Engineer: The target is a ubiquitin-like domain-containing protein from Holdemania: MGKEVLLCFELVCSGARFECSVDPALSLQEIVEGLQEMCPAEIREEFDLSQPLILCDAQEHKILDEQKTAAQLRLDDGFKILIY

The starting nanobody is: EVQLVESGGGLVQAGGSLRLFCAASGFTDSIKIMAWLRQAPGKRREWVAYITRRNFTRYADSVRDRFTISRDNAKNTVSLQMNSLKPEDTAIYFCAAIGYLDTLNYHDPEIMDHWGQGTQVTVSS

Analyst: All structures and binding changes here are computed predictions, not measurements.

Engineer: Numbering sequentially along each chain, binder T52 in CDR2 hydrogen-bonds to target E33. Could T52Y cost the binder some of its grip?

Analyst: Yes, the predicted grip loosens sharply, and no reliable pose emerges. The ring may be too bulky for this spot.

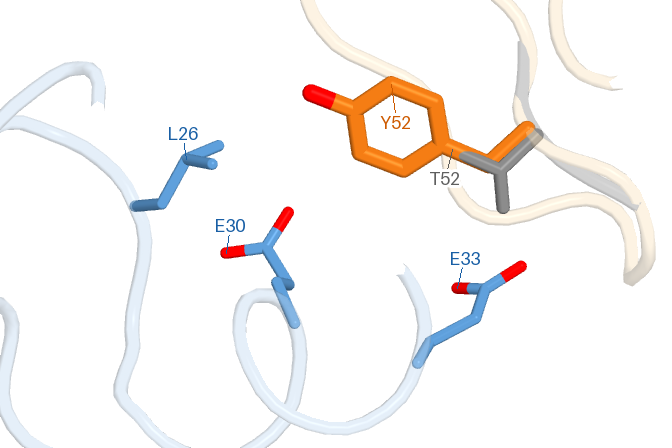
T52Y overlaid on the earlier pose near target L26, E30 and E33, with the old side chain gray, the new one orange and target residues blue. Each close-up shows one of several predicted models, with close polar atoms joined by dashes; the text follows the consensus of the predictions, so the two can differ.

Engineer: Binder L101 in CDR3 rests against target M38. Is binding impaired by L101V?

Analyst: Yes, severely in the prediction, leaving the binder's placement uncertain. Valine is still hydrophobic, but perhaps too short to cover the methionine.

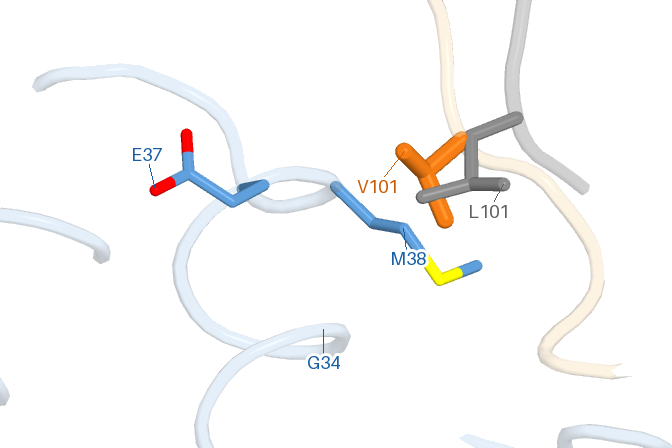
L101V beside target G34, E37 and M38.

Engineer: What is the net effect of making that same M38 contact polar, with L101N?

Analyst: A large predicted loss, with no dependable pose. Together with valine, this suggests that both leucine's reach and its hydrophobicity matter.

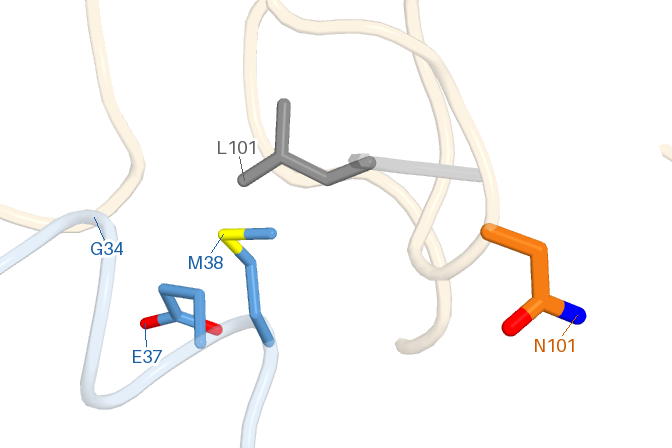
L101N on the earlier pose, near target G34, E37 and M38.

Engineer: Binder L104 in CDR3 nestles among target C20, V22, I31, G34 and M38, and forms backbone hydrogen bonds with S21 and D23. Does L104T favour binding or disfavour it?

Analyst: It strongly disfavours predicted binding, and no clear pose remains. Small, polar threonine probably cannot fill the hydrophobic space between the target's strand and helix.

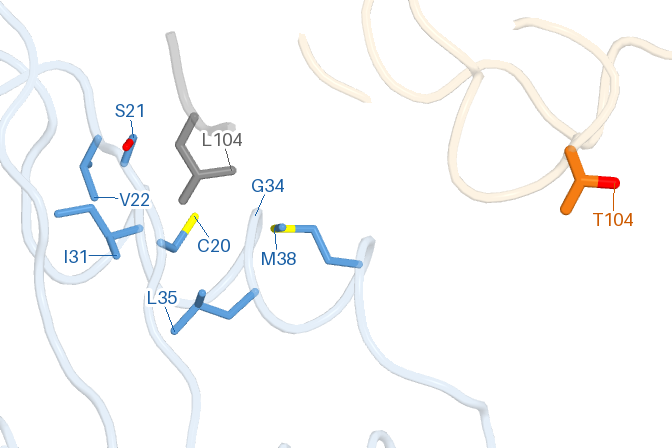
L104T on the earlier pose, among target C20, V22, I31, G34 and M38.

Engineer: Binder Y106 in CDR3 only grazes target L26 and G34. Does Y106I bind less well than the running best?

Analyst: Yes, far less well as modelled, without a trustworthy pose. Such light contacts don't explain that; the ring may support the loop's shape.

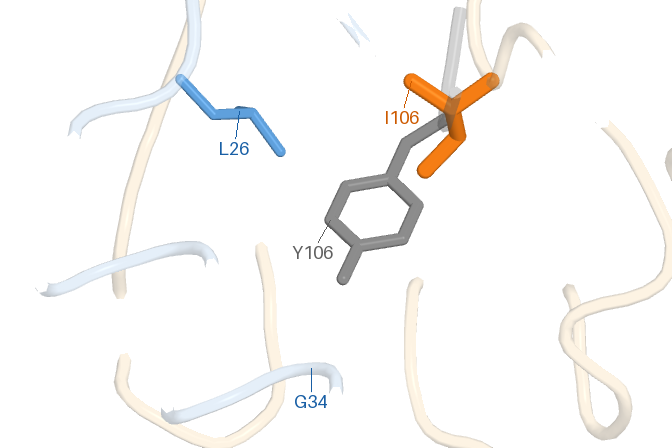
Y106I on the earlier pose, near target L26 and G34.

Engineer: Could T52W, replacing the threonine bonded to target E33, loosen the binder's grip?

Analyst: Yes, the computed grip is much weaker and the pose unresolved. Like tyrosine, tryptophan probably crowds the target's helix.

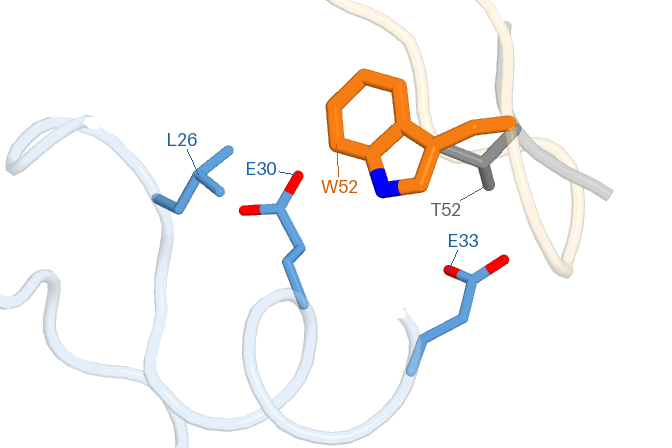
T52W on the earlier pose, near target L26, E30 and E33.

Engineer: T52N offers target E33 a different hydrogen-bond donor. Is binding impaired?

Analyst: Yes, predicted binding is badly impaired, with no settled pose. Polarity alone seems insufficient, so threonine's compact shape may matter.

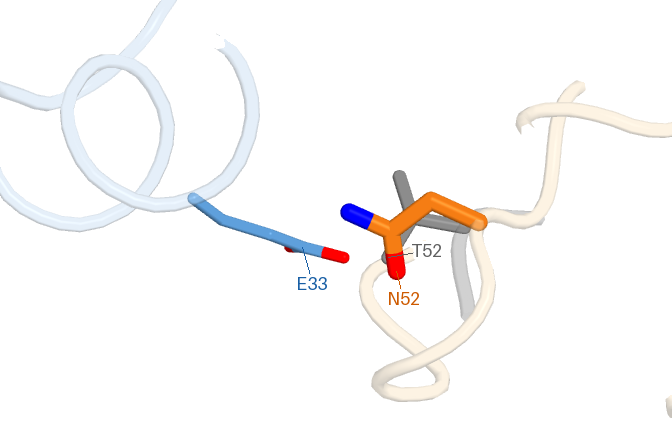
T52N on the earlier pose, beside target E33.

Engineer: Binder R53 in CDR2 forms a salt bridge with target E37. What is the net effect of R53H?

Analyst: A large loss in computed binding, and the new contacts are uncertain. Shorter and mostly neutral, histidine is unlikely to sustain the bridge.

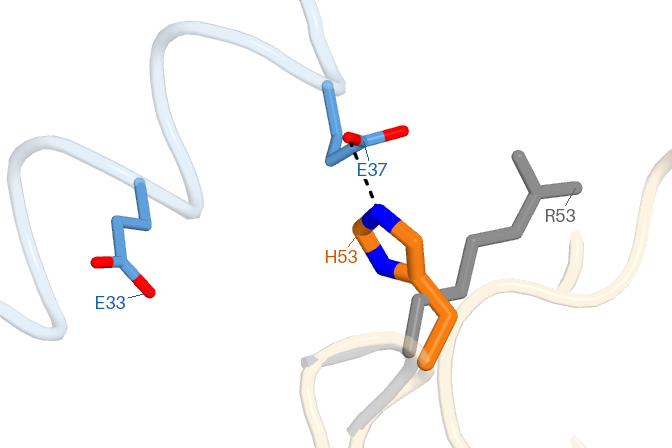
R53H beside target E33 and E37.

Engineer: Binder R54 in CDR2 lies against target E33, bonds to it through the backbone, and hydrogen-bonds to Q36. Does R54Y favour binding or disfavour it?

Analyst: It heavily disfavours it in the prediction, giving no credible pose. A rigid ring probably cannot follow arginine's flexible path to Q36.

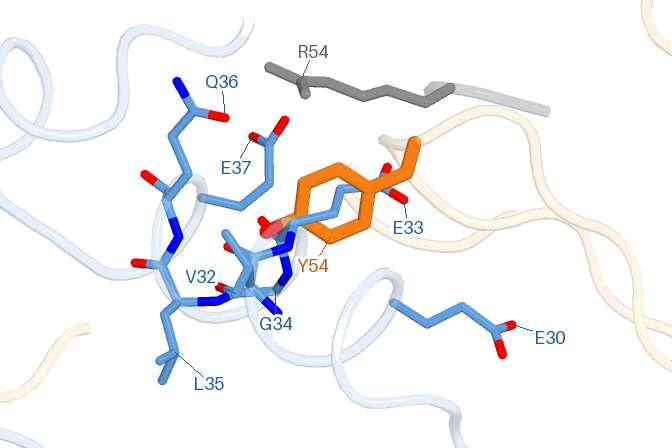
R54Y on the earlier pose, near target E33, Q36 and E37.

Engineer: T52K puts a positive charge where threonine bonds to target E33. Does it bind less well than the running best?

Analyst: Yes, it is predicted to bind far less well, with its placement in doubt. The charge is complementary, but lysine may be too long.

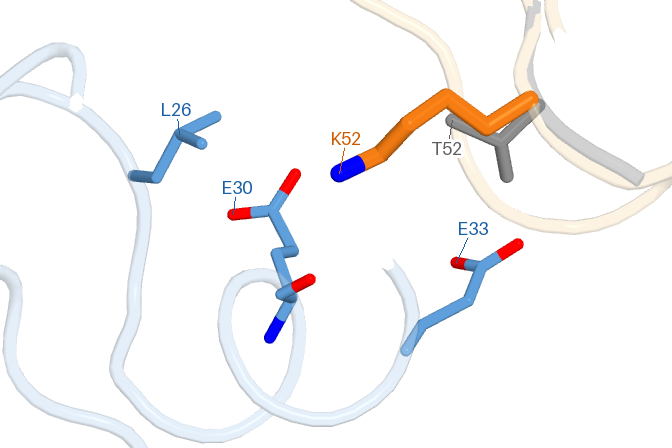
T52K on the earlier pose, near target L26, E30 and E33.

Engineer: Binder F56 in CDR2 lies across target Q29, E30 and E33. Could F56T cost some grip?

Analyst: No, the predicted grip tightens, and this design becomes the running best. T56 still touches E30 and adds a hydrogen bond to E33, although binder R54 loses its backbone bond there. A small hydroxyl-bearing residue probably suits this acidic surface better than a nonpolar ring.

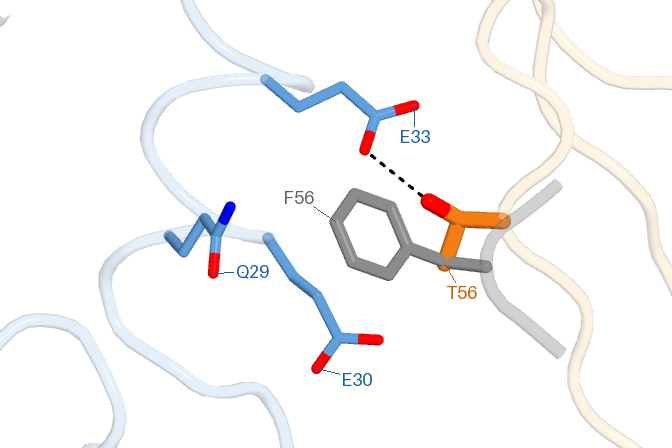
F56T beside target Q29, E30 and E33.

Engineer: With F56T carried forward, binder R54 still touches target E33 and bonds to Q36. Is binding impaired by R54F?

Analyst: Yes, modelled binding drops steeply, and the pose is unreliable. Phenylalanine cannot make that side-chain hydrogen bond and, like tyrosine, gives up positive charge near an acidic helix, which may contribute.

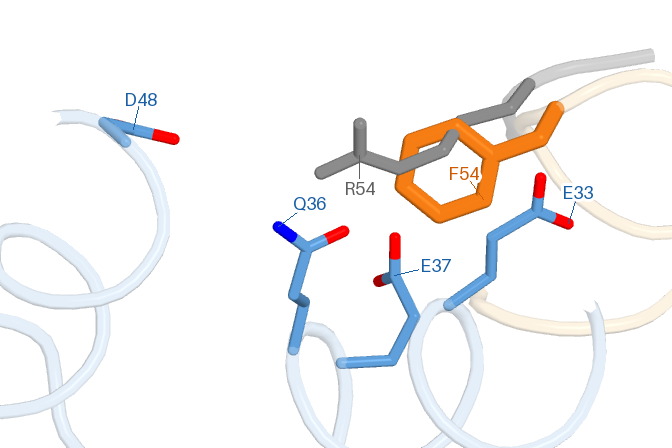
R54F with target E33, Q36, E37 and D48.

Engineer: Binder T52 now rests against target E33 as well as bonding to it. What is the net effect of T52E?

Analyst: A heavy predicted loss, with no convincing pose. Repulsion from E33 may compound the poor fit suspected for the other replacements.

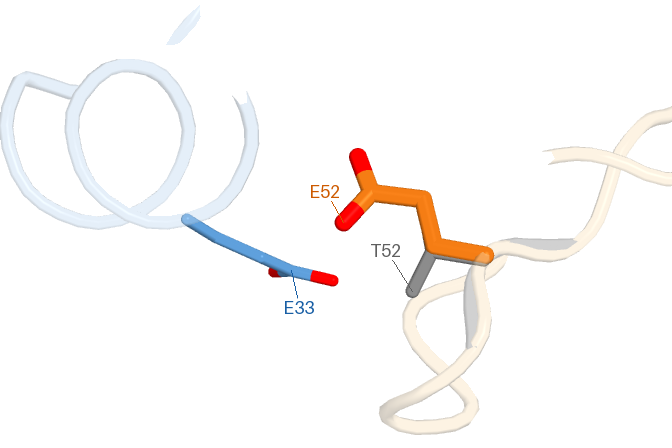
T52E on the earlier pose, beside target E33.

Engineer: Binder R58 in CDR2 bonds to target A25's backbone, touches L26 and forms a salt bridge with E30. Does R58I favour binding or disfavour it?

Analyst: It greatly disfavours computed binding, leaving the pose undetermined. Isoleucine can supply neither polar interaction, which likely explains the loss.

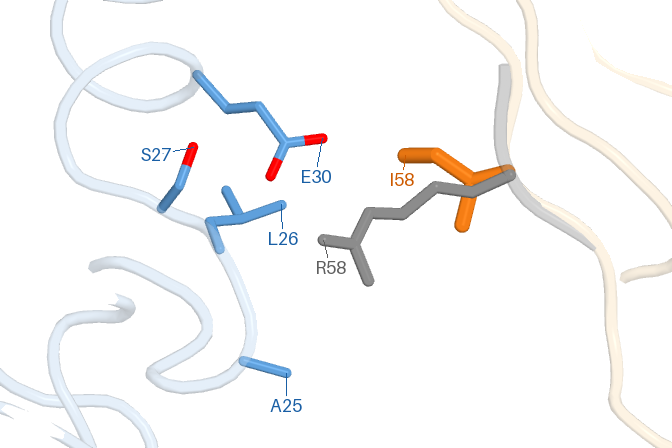
R58I on the earlier pose, near target A25, L26 and E30.

Engineer: Binder T56 touches target E30 and bonds to E33. Does T56H bind less well than the running best?

Analyst: No, about as well in the prediction, so T56 stays. H56 touches and hydrogen-bonds to E30. Binder R54 gains a salt bridge with E33 while T52 loses its bond there, and binder D108 no longer sits near the like-charged target E4. These shifts may cancel out.

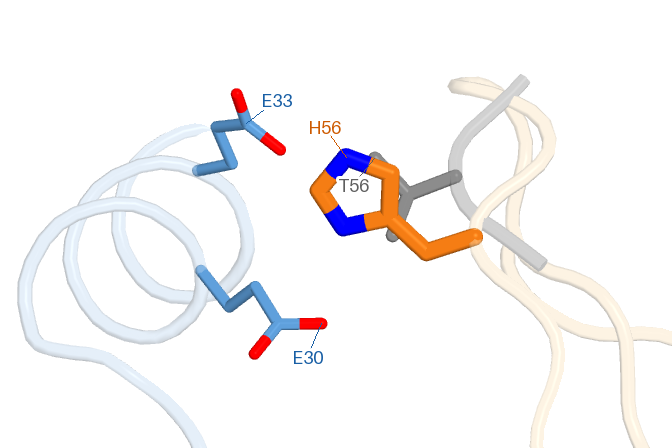
T56H beside target E30 and E33.

Engineer: Binder N105 in CDR3 touches and hydrogen-bonds to target E4. Could N105R cost some grip?

Analyst: Yes, the modelled grip loosens. R105 forms a salt bridge with E4 and lies against it and target D23, which binder H107 now also presses against. Binder D108's close approach to E4 disappears too. These apparently helpful changes don't explain the loss.

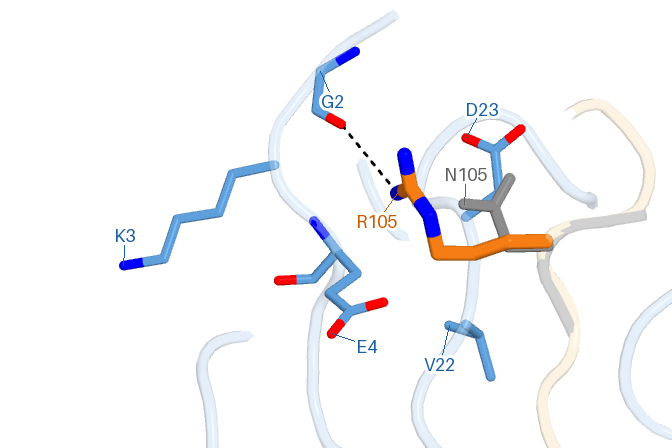
N105R near target E4, V22 and D23.

Engineer: Binder D102 in CDR3 only brushes target C20 and M38. Is binding impaired by D102V?

Analyst: Yes, predicted binding is greatly impaired, and no firm pose emerges. The contacts offer little explanation, though aspartate might help shape the loop.

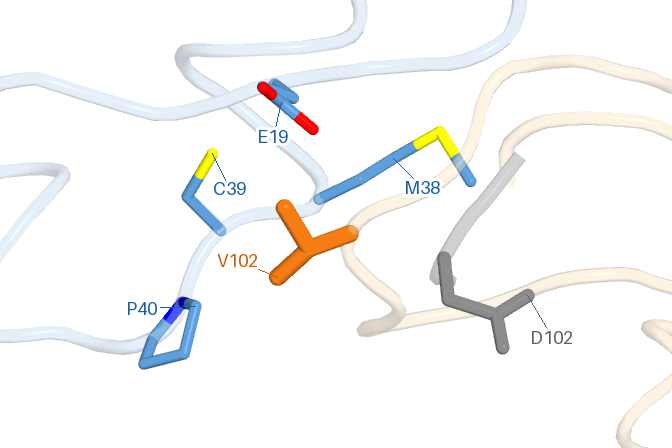
D102V near target E19, M38, C39 and P40.

Engineer: Binder I111 in CDR3 makes no consistent contact with the target. What is the net effect of I111R?

Analyst: A net gain in predicted binding, so it joins F56T in the running best. R111 forms a salt bridge with target E4, its length and charge apparently recruiting a previously idle position.

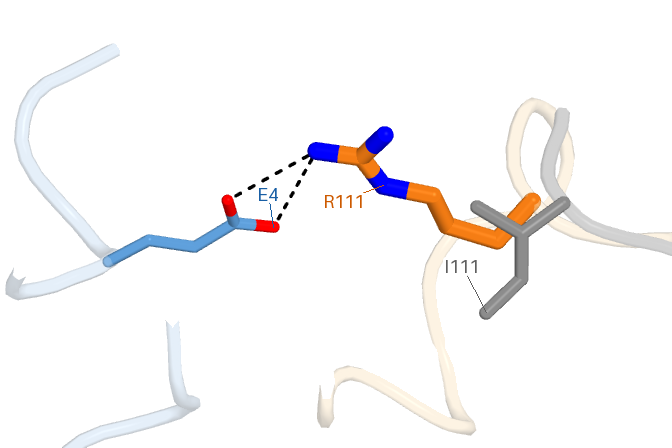
I111R beside target E4.

Engineer: Binder H107 in CDR3 hydrogen-bonds to target D23. Does H107R favour binding or disfavour it?

Analyst: It favours computed binding and is kept. R107 makes a salt bridge with D23, and binder Y106 settles against target L26. A full positive charge probably suits the aspartate better than a mostly neutral histidine does.

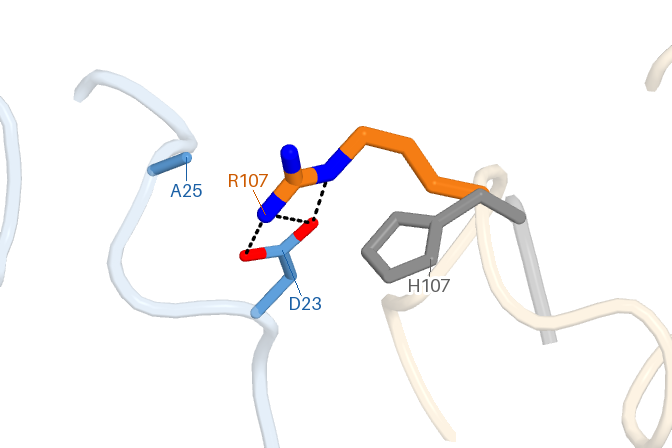
H107R beside target D23 and A25.

Engineer: Which design is best overall?

Analyst: The one combining the mutations F56T, I111R and H107R, predicted to bind far better than the start and with a confidently modelled interface: EVQLVESGGGLVQAGGSLRLFCAASGFTDSIKIMAWLRQAPGKRREWVAYITRRNTTRYADSVRDRFTISRDNAKNTVSLQMNSLKPEDTAIYFCAAIGYLDTLNYRDPERMDHWGQGTQVTVSS

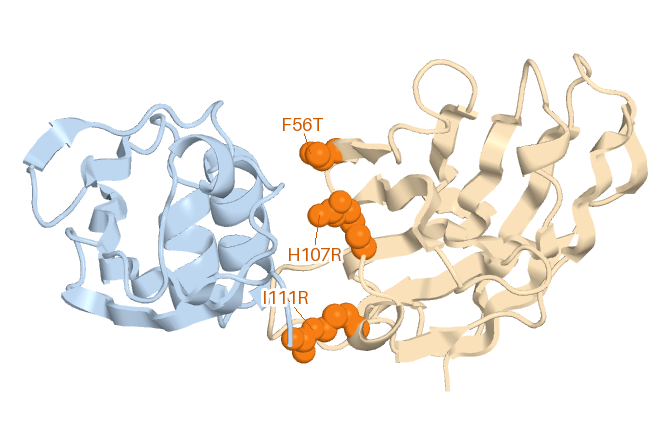
The final complex, with the target pale blue, the binder pale orange and side chains that differ from the start as orange spheres.

Engineer: What does this target want from a binder?

Analyst: The predictions favour a hydrophobic anchor bordered by partners for acidic residues. In CDR3, that means leucine at 104, between the target's strand and helix with its backbone paired to S21 and D23, and leucine at 101 against target M38.

In CDR2, they favour arginines at 53, 54 and 58, facing target E37, Q36 and E30 respectively, and threonines at 52 and 56 bonding to E33. Histidine does about as well at 56. Arginines at binder 107 and 111 add salt bridges to target D23 and E4.

The predictions argue against shortening either leucine, enlarging T52, putting aromatics at 54, or assuming that lightly contacting binder residues such as D102 and Y106 are free to change. Positive charge also needs careful placement: T52K and N105R both weaken predicted binding despite their acidic neighbours.